A methionine on one of the target's helices marks the site considered here, with a tyrosine, prolines and several glutamates around it. The target is a GNAT family acetyltransferase from Lactobacillaceae, and the binder is a helical minibinder of 73 residues.

Target sequence: MNLQLKELERNELLDFWNLAFSKPDAEWTKWNDPYFHDKLPEKQKFIDLDLENSYVQNPMRKIIWVDNTMVGMVSAHYEDEPLKQWLDVGVVIYKQDSWHHGIGKTALKQWIDELFEMTPLPHIGLTTWSGNYRMIALTESLSLKKEAEVRQVRFWQNKYWDSVKYGVLRSEWMQ

Starting binder: GLTLLQLKYFMYLIAEDIKDILEKYGLKKEAIEIKRKALDEVKAAQAAGADPDELLQIFKDAQLKYAEELAAQ

Here is the predicted structure of the unmutated complex.
Amino acid sequence: MNLQLKELERNELLDFWNLAFSKPDAEWTKWNDPYFHDKLPEKQKFIDLDLENSYVQNPMRKIIWVDNTMVGMVSAHYEDEPLKQWLDVGVVIYKQDSWHHGIGKTALKQWIDELFEMTPLPHIGLTTWSGNYRMIALTESLSLKKEAEVRQVRFWQNKYWDSVKYGVLRSEWMQ
Amino acid sequence: GLTLLQLKYFMYLIAEDIKDILEKYGLKKEAIEIKRKALDEVKAAQAAGADPDELLQIFKDAQLKYAEELAAQ
């Protein structure tokens, strides 16, 4: 498996939109923070507003490529704006037939490697929710430490779930 | 000496700080355009042989220049 993390180029916007957002009921939407009820971007607006949506040539959002095929995205954002000392990461595999092949784990490991090289920060975090057992298992398989549970703050499917935070220190990762 | 990855990160931070400031004044699209113009100067300087530390300073200076031009209009 040849997995690469690459910044999205403007001429790849349509292909990425087709991958990620062309199916409003795609399975990934049921796992990626579904309690926000986010609307997927409309195709023409996504392409026309490429400068404003910050996907193109963004060092905090990279496309996961496997054997020259787009399959997902890794991302980072500051949990602690405006301090910018605490990066939280995410991973989404949009192409469902790419699930269960270790792609998410491989991508997230490379992403954390890159972020520790790119930034001077001592900590990389990941936030998920107690119902996302796939992400929890993936995260723990990379030996990230569970750092917090904020109980019953995520409402979805007529049930309250927890917000769960994981993290790793640079000194732990570089062992 | 900055690596290219570190350069990209610090340029990202600078551009985001400026965007956050200008967005408070309804100037988000202008901030995005200022970033684009500053990156063009970085590309030109890189082609001319500037190292990553020089490129970061060029990016900072270009962002300030274009922000001042916006304020003067």
């Amino acid at each position: 498996m040849n997995l690469q993390l690459k910044e999205l180029e403007r001429n790849e916007l349509l292909d990425f939109w087709n991958l990620a957002f062309s199916k409003p009921d795609a399975e990934w939407t049921k796992w990626n923070d579904p309690y926000f009820h986010d609307k997927l971007p409309e195709k023409q607006k996504f392409i026309d507003l490429d400068l404003e949506n910050s996907y193109v040539q963004n060092p905090m959002r990279k496309i996961i490529w496997v054997d020259n095929t787009m399959v997902g995205m890794v991302s980072a954002h500051y949990e602690d704006e405006p301090l910018k000392q605490w990066l939280d990461v995410g991973v989404v595999i949009y192409k469902q037939d790419s699930w269960h092949h270790g792609i998410g784990k491989t991508a997230l490991k490379q992403w954390i490697d890159e972020l520790f090289e790119m930034t001077p920060l001592p900590h990389i975090g990941l936030t998920t929710w107690s119902g996302n057992y796939r992400m929890i298992a993936l995260t723990e398989s990379l030996s990230l430490k569970k750092e917090a549970e904020v109980r019953q703050v995520r409402f979805w499917q007529n049930k309250y779930w927890d917000s769960v935070k994981y993290g790793v220190l640079r000194s732990e990762w570089m062992q | 000496g900055l690596t290219l990855l570190q350069l990209k990160y610090f340029m990202y931070l600078i551009a985001e700080d400026i965007k956050d400031i200008l967005e408070k004044y309804g100037l988000k699209k202008e901030a995005i355009e200022i970033k684009r113009k500053a990156l063009d100067e970085v590309k030109a300087a890189q082609a001319a042989g500037a190292d990553p530390d020089e490129l970061l300073q060029i990016f900072k200076d270009a962002q300030l220049k274009y922000a001042e031009e916006l304020a003067a209009q």

All structures and binding effects here are computed, so however believable they seem, none is a measurement. Each mutant is made from the incumbent, the best binder so far, and compared with it.

## Mutant 1: Leu39Lys

What does Leu39Lys do in the binder's second helix?

Prediction: The mutation is damaging. Leu39 has no steady target contact, yet with lysine no reliable complex emerges. Lost contacts cannot explain this, though a charge may be unwelcome here. The starting design remains the incumbent.

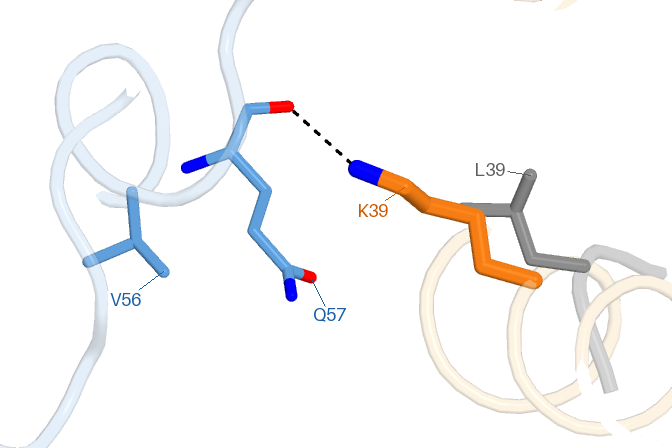
Leu39Lys near target Val56 and Gln57, with the old side chain gray, the new one orange and target residues blue. In every panel, a dashed line is a polar contact in that particular model; the description keeps to bonds found in a majority of the models.

## Mutant 2: Gln63Met

How does the binder respond to Gln63Met in its third helix?

Prediction: Binding is essentially unchanged. Neither the polar glutamine nor the nonpolar methionine engages the target steadily, which probably explains the indifference. Gln63 stays.

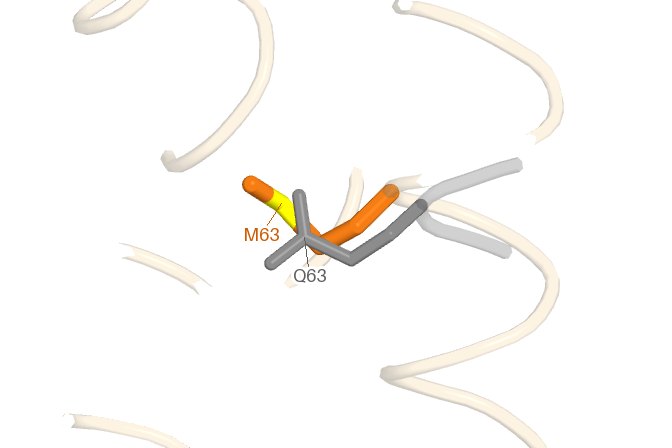
Gln63Met, with no target residue close enough to draw.

## Mutant 3: Phe10Tyr

What comes of adding a hydroxyl in the first helix with Phe10Tyr?

Prediction: This is a gain. Phe10 has no steady partner, whereas tyrosine grazes target Pro120. Elsewhere, binder Lys28 comes to rest against target Glu52. These small adjustments may contribute but hardly give a full explanation. The mutant becomes the incumbent.

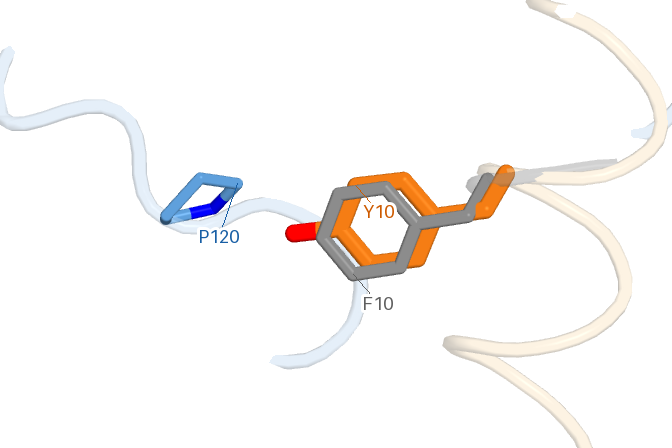
Phe10Tyr beside target Pro120.

## Mutant 4: Lys19Leu

How does Lys19Leu, further along the first helix, affect binding?

Prediction: The loss is large. Lys19 makes no lasting contact with the target, but the leucine mutant has no dependable binding position. The contacts leave the cause unclear, and lysine is kept.

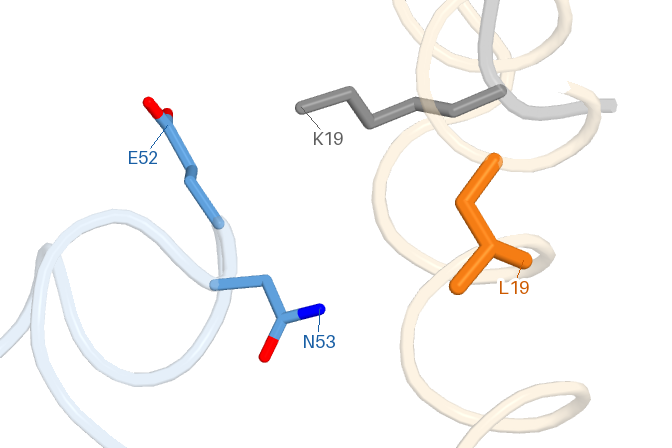
Lys19Leu laid onto the earlier design's pose, near target Glu52 and Asn53.

## Mutant 5: Lys8Arg

What happens when Lys8Arg trades one positive side chain for another in the first helix?

Prediction: The exchange boosts binding. Lys8 forms a salt bridge with target Glu7. Arginine keeps it, hydrogen bonds to the backbone of target Gln57 and lies against target Pro59. Its broad, flat guanidinium group has more hydrogen bond donors than lysine's amine, and so seems able to serve several partners at once. Arg8 joins the incumbent.

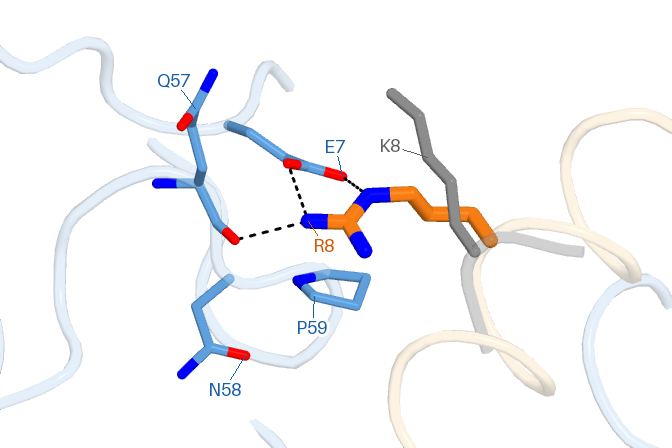
Lys8Arg among target Glu7, Gln57, Asn58 and Pro59.

## Mutant 6: Arg36Gln

What follows from removing a charge in the second helix with Arg36Gln?

Prediction: The mutation is tolerated, with no clear change. Arg36 leans on target Leu51 but sits close to the like charge of target Arg10. Glutamine only brushes target Arg10 and Gln57. Relief from repulsion may be offset by lost packing. The incumbent keeps Arg36.

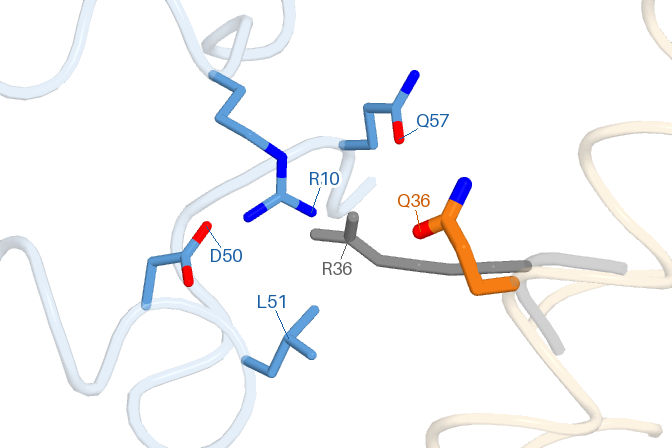
Arg36Gln with target Arg10, Asp50, Leu51 and Gln57.

## Mutant 7: Leu13Tyr

How does the first helix take the aromatic ring of Leu13Tyr?

Prediction: Binding diminishes sharply. Leu13 rests against target Tyr78, while the mutant yields no convincing complex. A longer, rigid side chain with a polar tip may not fit the space leucine occupies. Leu13 is retained.

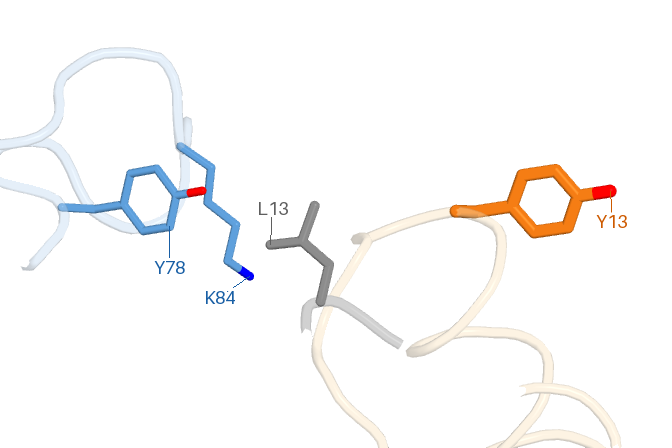
Leu13Tyr laid onto the earlier design's pose, beside target Tyr78 and Lys84.

## Mutant 8: Ile32Gln

What is the effect of making a second-helix position polar with Ile32Gln?

Prediction: It makes little difference. Ile32 packs against target Leu51 and Glu52, and glutamine keeps only the Leu51 contact. Binder Lys29 also reaches Leu51, while binder Leu13 loses touch with target Tyr78. This part of the interface appears able to rearrange at little cost. The incumbent stands.

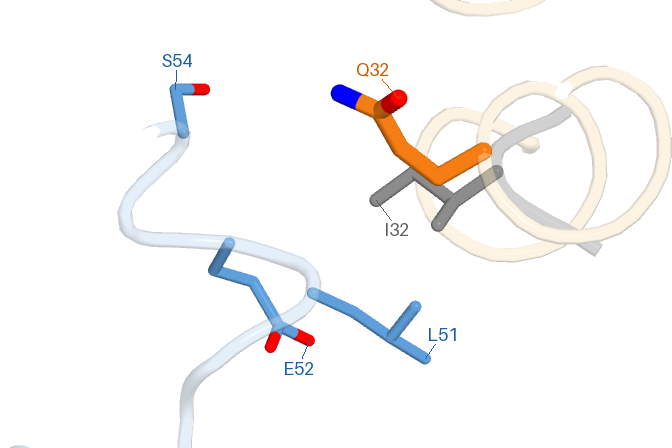
Ile32Gln near target Leu51, Glu52 and Ser54.

## Mutant 9: Tyr9Val and Arg36Val

What happens with a valine in each of the first two helices, through Tyr9Val and Arg36Val?

Prediction: The pair is severely damaging. In the incumbent, Tyr9 nestles among target Met60, Met118, Thr119 and Pro120 and hydrogen bonds to target Tyr78, while Arg36 touches target Leu51. The mutant cannot be placed with confidence.

Valine has neither tyrosine's reach nor its hydroxyl, and position 36 has already accepted glutamine. Tyr9Val is therefore the likelier cause, although neither mutation is tested alone. Both are discarded.

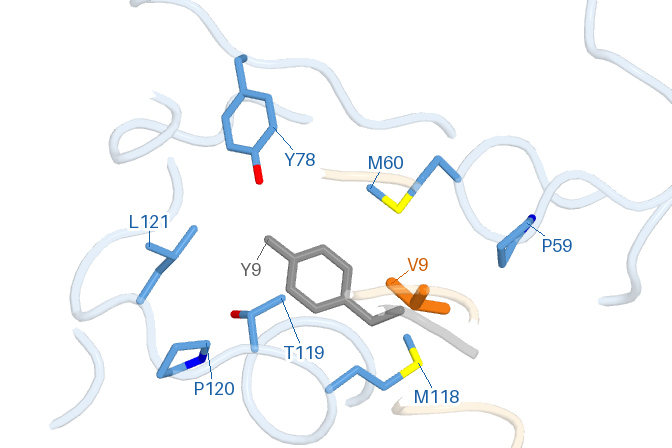
Tyr9Val amid target Pro59, Met60, Tyr78, Met118, Thr119, Pro120 and Leu121.

## Mutant 10: Tyr12Asp and Ile32Leu

How does Tyr12Asp in the first helix fare together with Ile32Leu in the second?

Prediction: A large loss results. Tyr12 covers target Pro59 and Met60, and Ile32 meets target Leu51 and Glu52, but the mutant finds no credible pose. A short, charged aspartate is a poor substitute for a ring on a nonpolar surface, whereas Ile32Leu is conservative. Suspicion falls on Tyr12Asp, without proof, and neither mutation is kept.

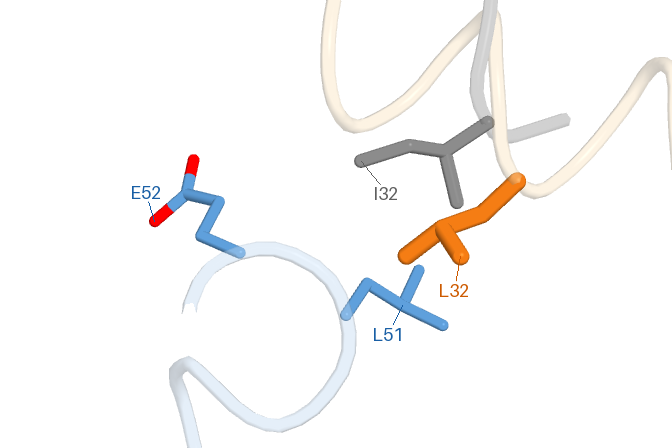
Ile32Leu laid onto the earlier design's pose, near target Leu51 and Glu52.

## Mutant 11: Leu5Val

What does the shorter side chain of Leu5Val do early in the first helix?

Prediction: It diminishes binding. Like leucine, valine touches target Glu117 and Met118. Further away, binder Ile32 leaves target Leu51 for target Asp50 and Asn53, and binder Lys28 also meets Asp50. Valine may fill the space less well and let the binder shift, and its branching is generally less suited to helices. Leu5 stays.

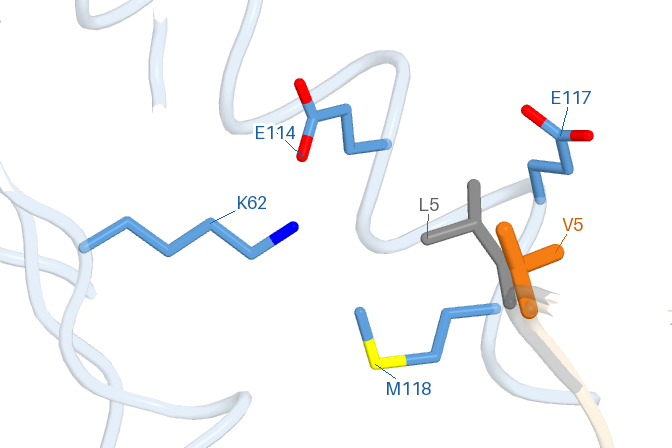
Leu5Val with target Lys62, Glu114, Glu117 and Met118.

## Mutant 12: Arg8Gln

How does a neutral amide perform at position 8, in Arg8Gln?

Prediction: The result is a loss. Arginine's salt bridge to target Glu7 and its hydrogen bond to the target Gln57 backbone both disappear. Glutamine merely skims target Glu7, Pro59 and Lys62. Polarity without charge and reach seems insufficient, and Arg8 is kept.

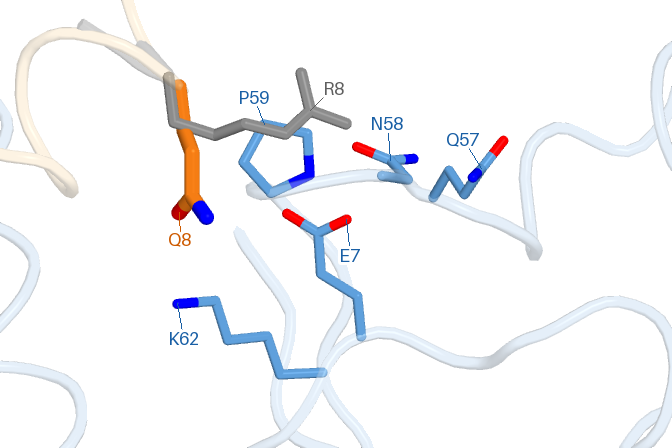
Arg8Gln among target Glu7, Gln57, Asn58, Pro59 and Lys62.

## Mutant 13: Arg8Ala

What if Arg8Ala trims the same side chain to a methyl group?

Prediction: This is highly damaging, and no trustworthy complex forms. Alanine cannot reproduce arginine's interactions with target Glu7, Gln57 and Pro59. The drop exceeds that for glutamine, suggesting that even light contact here has some value. The incumbent is unchanged.

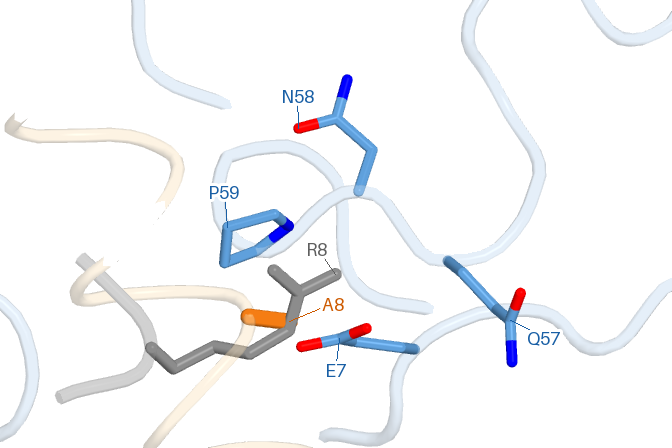
Arg8Ala laid onto the earlier design's pose, near target Glu7, Gln57, Asn58 and Pro59.

## Mutant 14: Leu5His and Arg8Gln

How do Leu5His and Arg8Gln behave together on neighboring turns of the first helix?

Prediction: Binding falls steeply. His5 keeps leucine's packing against target Glu117 and Met118, extends it to target Glu114 and hydrogen bonds to both glutamates. Gln8 again gives up arginine's bonds for glancing contact.

The pair does worse than Arg8Gln alone, so histidine appears to add to the damage. Hydrogen bonds to exposed glutamates compete with water and may not repay the loss of a nonpolar side chain. Neither mutation is adopted.

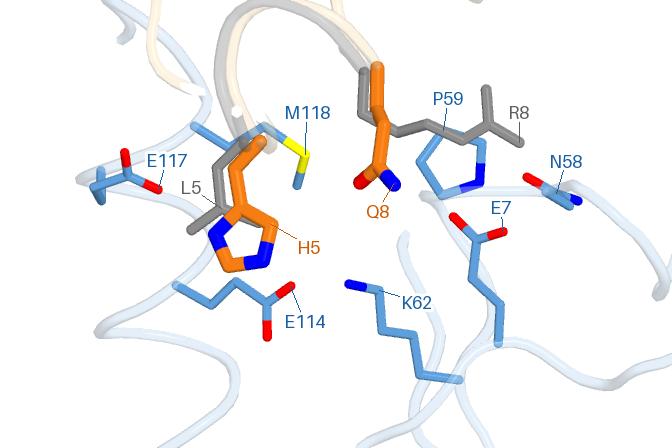
Leu5His and Arg8Gln with target Glu7, Pro59, Lys62, Glu114, Glu117 and Met118.

## Mutant 15: Leu5Arg

What does Leu5Arg do by placing a positive charge beside those glutamates?

Prediction: It brings a loss. Arginine retains leucine's contacts and forms salt bridges with target Glu114 and Glu117, but it also approaches the positive target Lys62. Binder Ile32 slips off target Leu51. Repulsion may contribute, though the valine and histidine results suggest more broadly that leucine's shape and nonpolar surface suit target Met118. Leu5 remains.

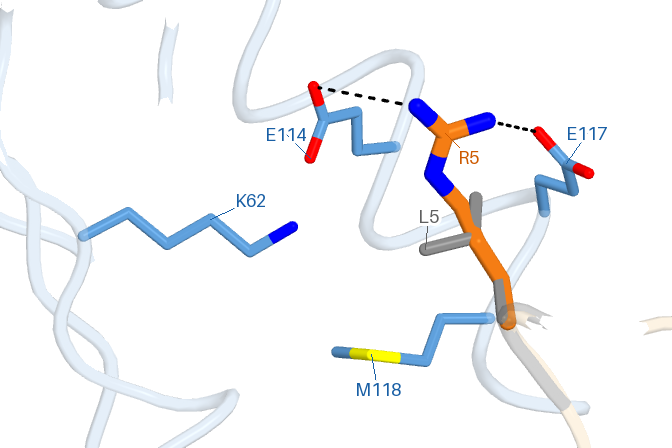
Leu5Arg near target Lys62, Glu114, Glu117 and Met118.

## Mutant 16: Arg36Phe and Asp51Thr

What results from Arg36Phe in the second helix plus Asp51Thr in a binder loop?

Prediction: The combination is advantageous. Where Arg36 touches target Leu51 and crowds the charge of target Arg10, phenylalanine settles against target Val56 and Gln57. Binder position 51 has no steady partner before or after. Elsewhere, binder Thr3 gains a hydrogen bond to target Glu117, binder Arg8 packs against target Glu7, and binder Lys43 forms a salt bridge with target Glu9.

Since Arg36Gln is neutral, removing the charge is probably not enough, and the ring's packing is a plausible source of the gain. A contribution from Asp51Thr cannot be excluded. Both mutations enter the incumbent.

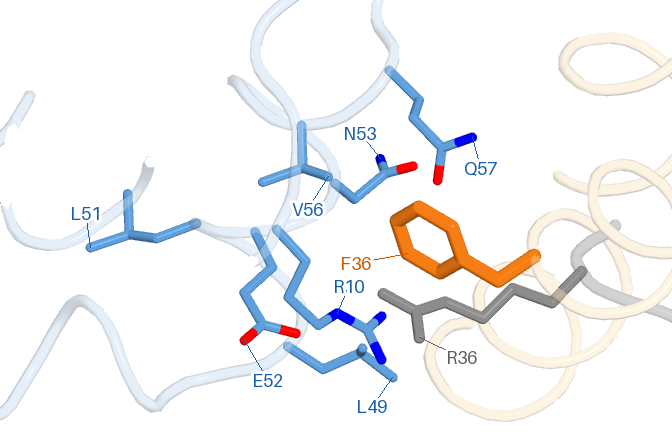
Arg36Phe with target Arg10, Leu51, Val56 and Gln57.

## Mutant 17: Leu39Val

How does Leu39Val fare one turn along from the new phenylalanine?

Prediction: The mutation is damaging. In this incumbent Leu39 lies against target Gln57, which the shorter valine scarcely reaches. Binder Arg8 also loses its packing against target Glu7. Taken with the lysine result, this suggests a preference for a nonpolar side chain of leucine's length. Leu39 is kept.

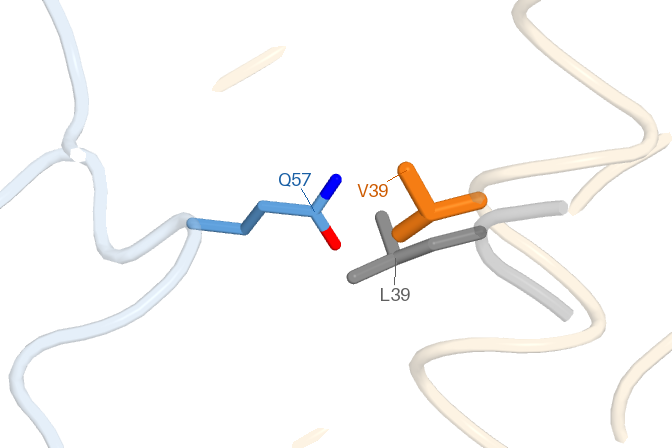
Leu39Val beside target Gln57.

## Mutant 18: Arg8Met and Lys35Met

What happens when Arg8Met and Lys35Met put methionine into each of the first two helices?

Prediction: Binding is greatly diminished, and the pose becomes uncertain. Methionine is long but cannot supply Arg8's salt bridge to target Glu7 or its hydrogen bond to the target Gln57 backbone. Lys35 has no steady target contact to lose. Earlier results at position 8 point toward Arg8Met, though the two effects are not separated. Neither mutation is carried forward.

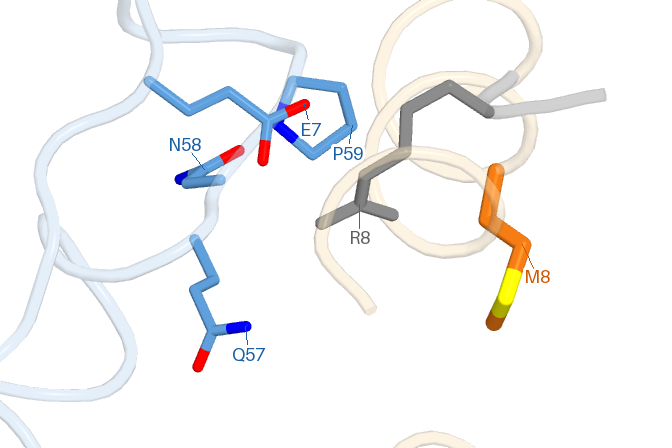
Arg8Met laid onto the earlier design's pose, near target Glu7, Gln57, Asn58 and Pro59.

## The resulting design

The best design overall is mutant 16, which carries Lys8Arg, Phe10Tyr, Arg36Phe and Asp51Thr. It is predicted to bind far better than the starting design, and its interface is modelled with confidence.

Final binder: GLTLLQLRYYMYLIAEDIKDILEKYGLKKEAIEIKFKALDEVKAAQAAGATPDELLQIFKDAQLKYAEELAAQ

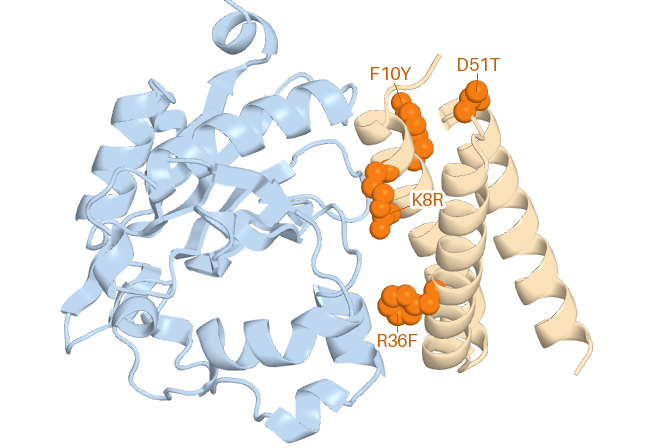
The final complex, with the target pale blue, the binder pale orange and the side chains that differ from the start shown as orange spheres.

## What this target wants

The predictions favor an interface carried mainly by the binder's first helix. Position 8 does best with arginine, which links target Glu7, Gln57 and Pro59. Position 5 prefers leucine against target Met118, supported by binder Gln6 and by binder Thr3's hydrogen bond to target Glu117. Tyrosine seems suited to position 9, reaching target Tyr78 and Met118, and to position 12, covering target Pro59 and Met60, although both are changed only in double mutants. Tyrosine is also favored over phenylalanine at position 10.

On the second helix, the predictions favor nonpolar packing against target Val56 and Gln57, supplied by Phe36 (introduced together with Thr51) and Leu39. Binder Lys43 adds a salt bridge to target Glu9, while positions 32 and 63 appear more forgiving.

The predictions argue against an uncharged residue at position 8, a shorter or charged one at 5 or 39, tyrosine at 13 and leucine at 19. At position 5, extra hydrogen bonds or salt bridges are not predicted to make up for a well-fitting nonpolar side chain.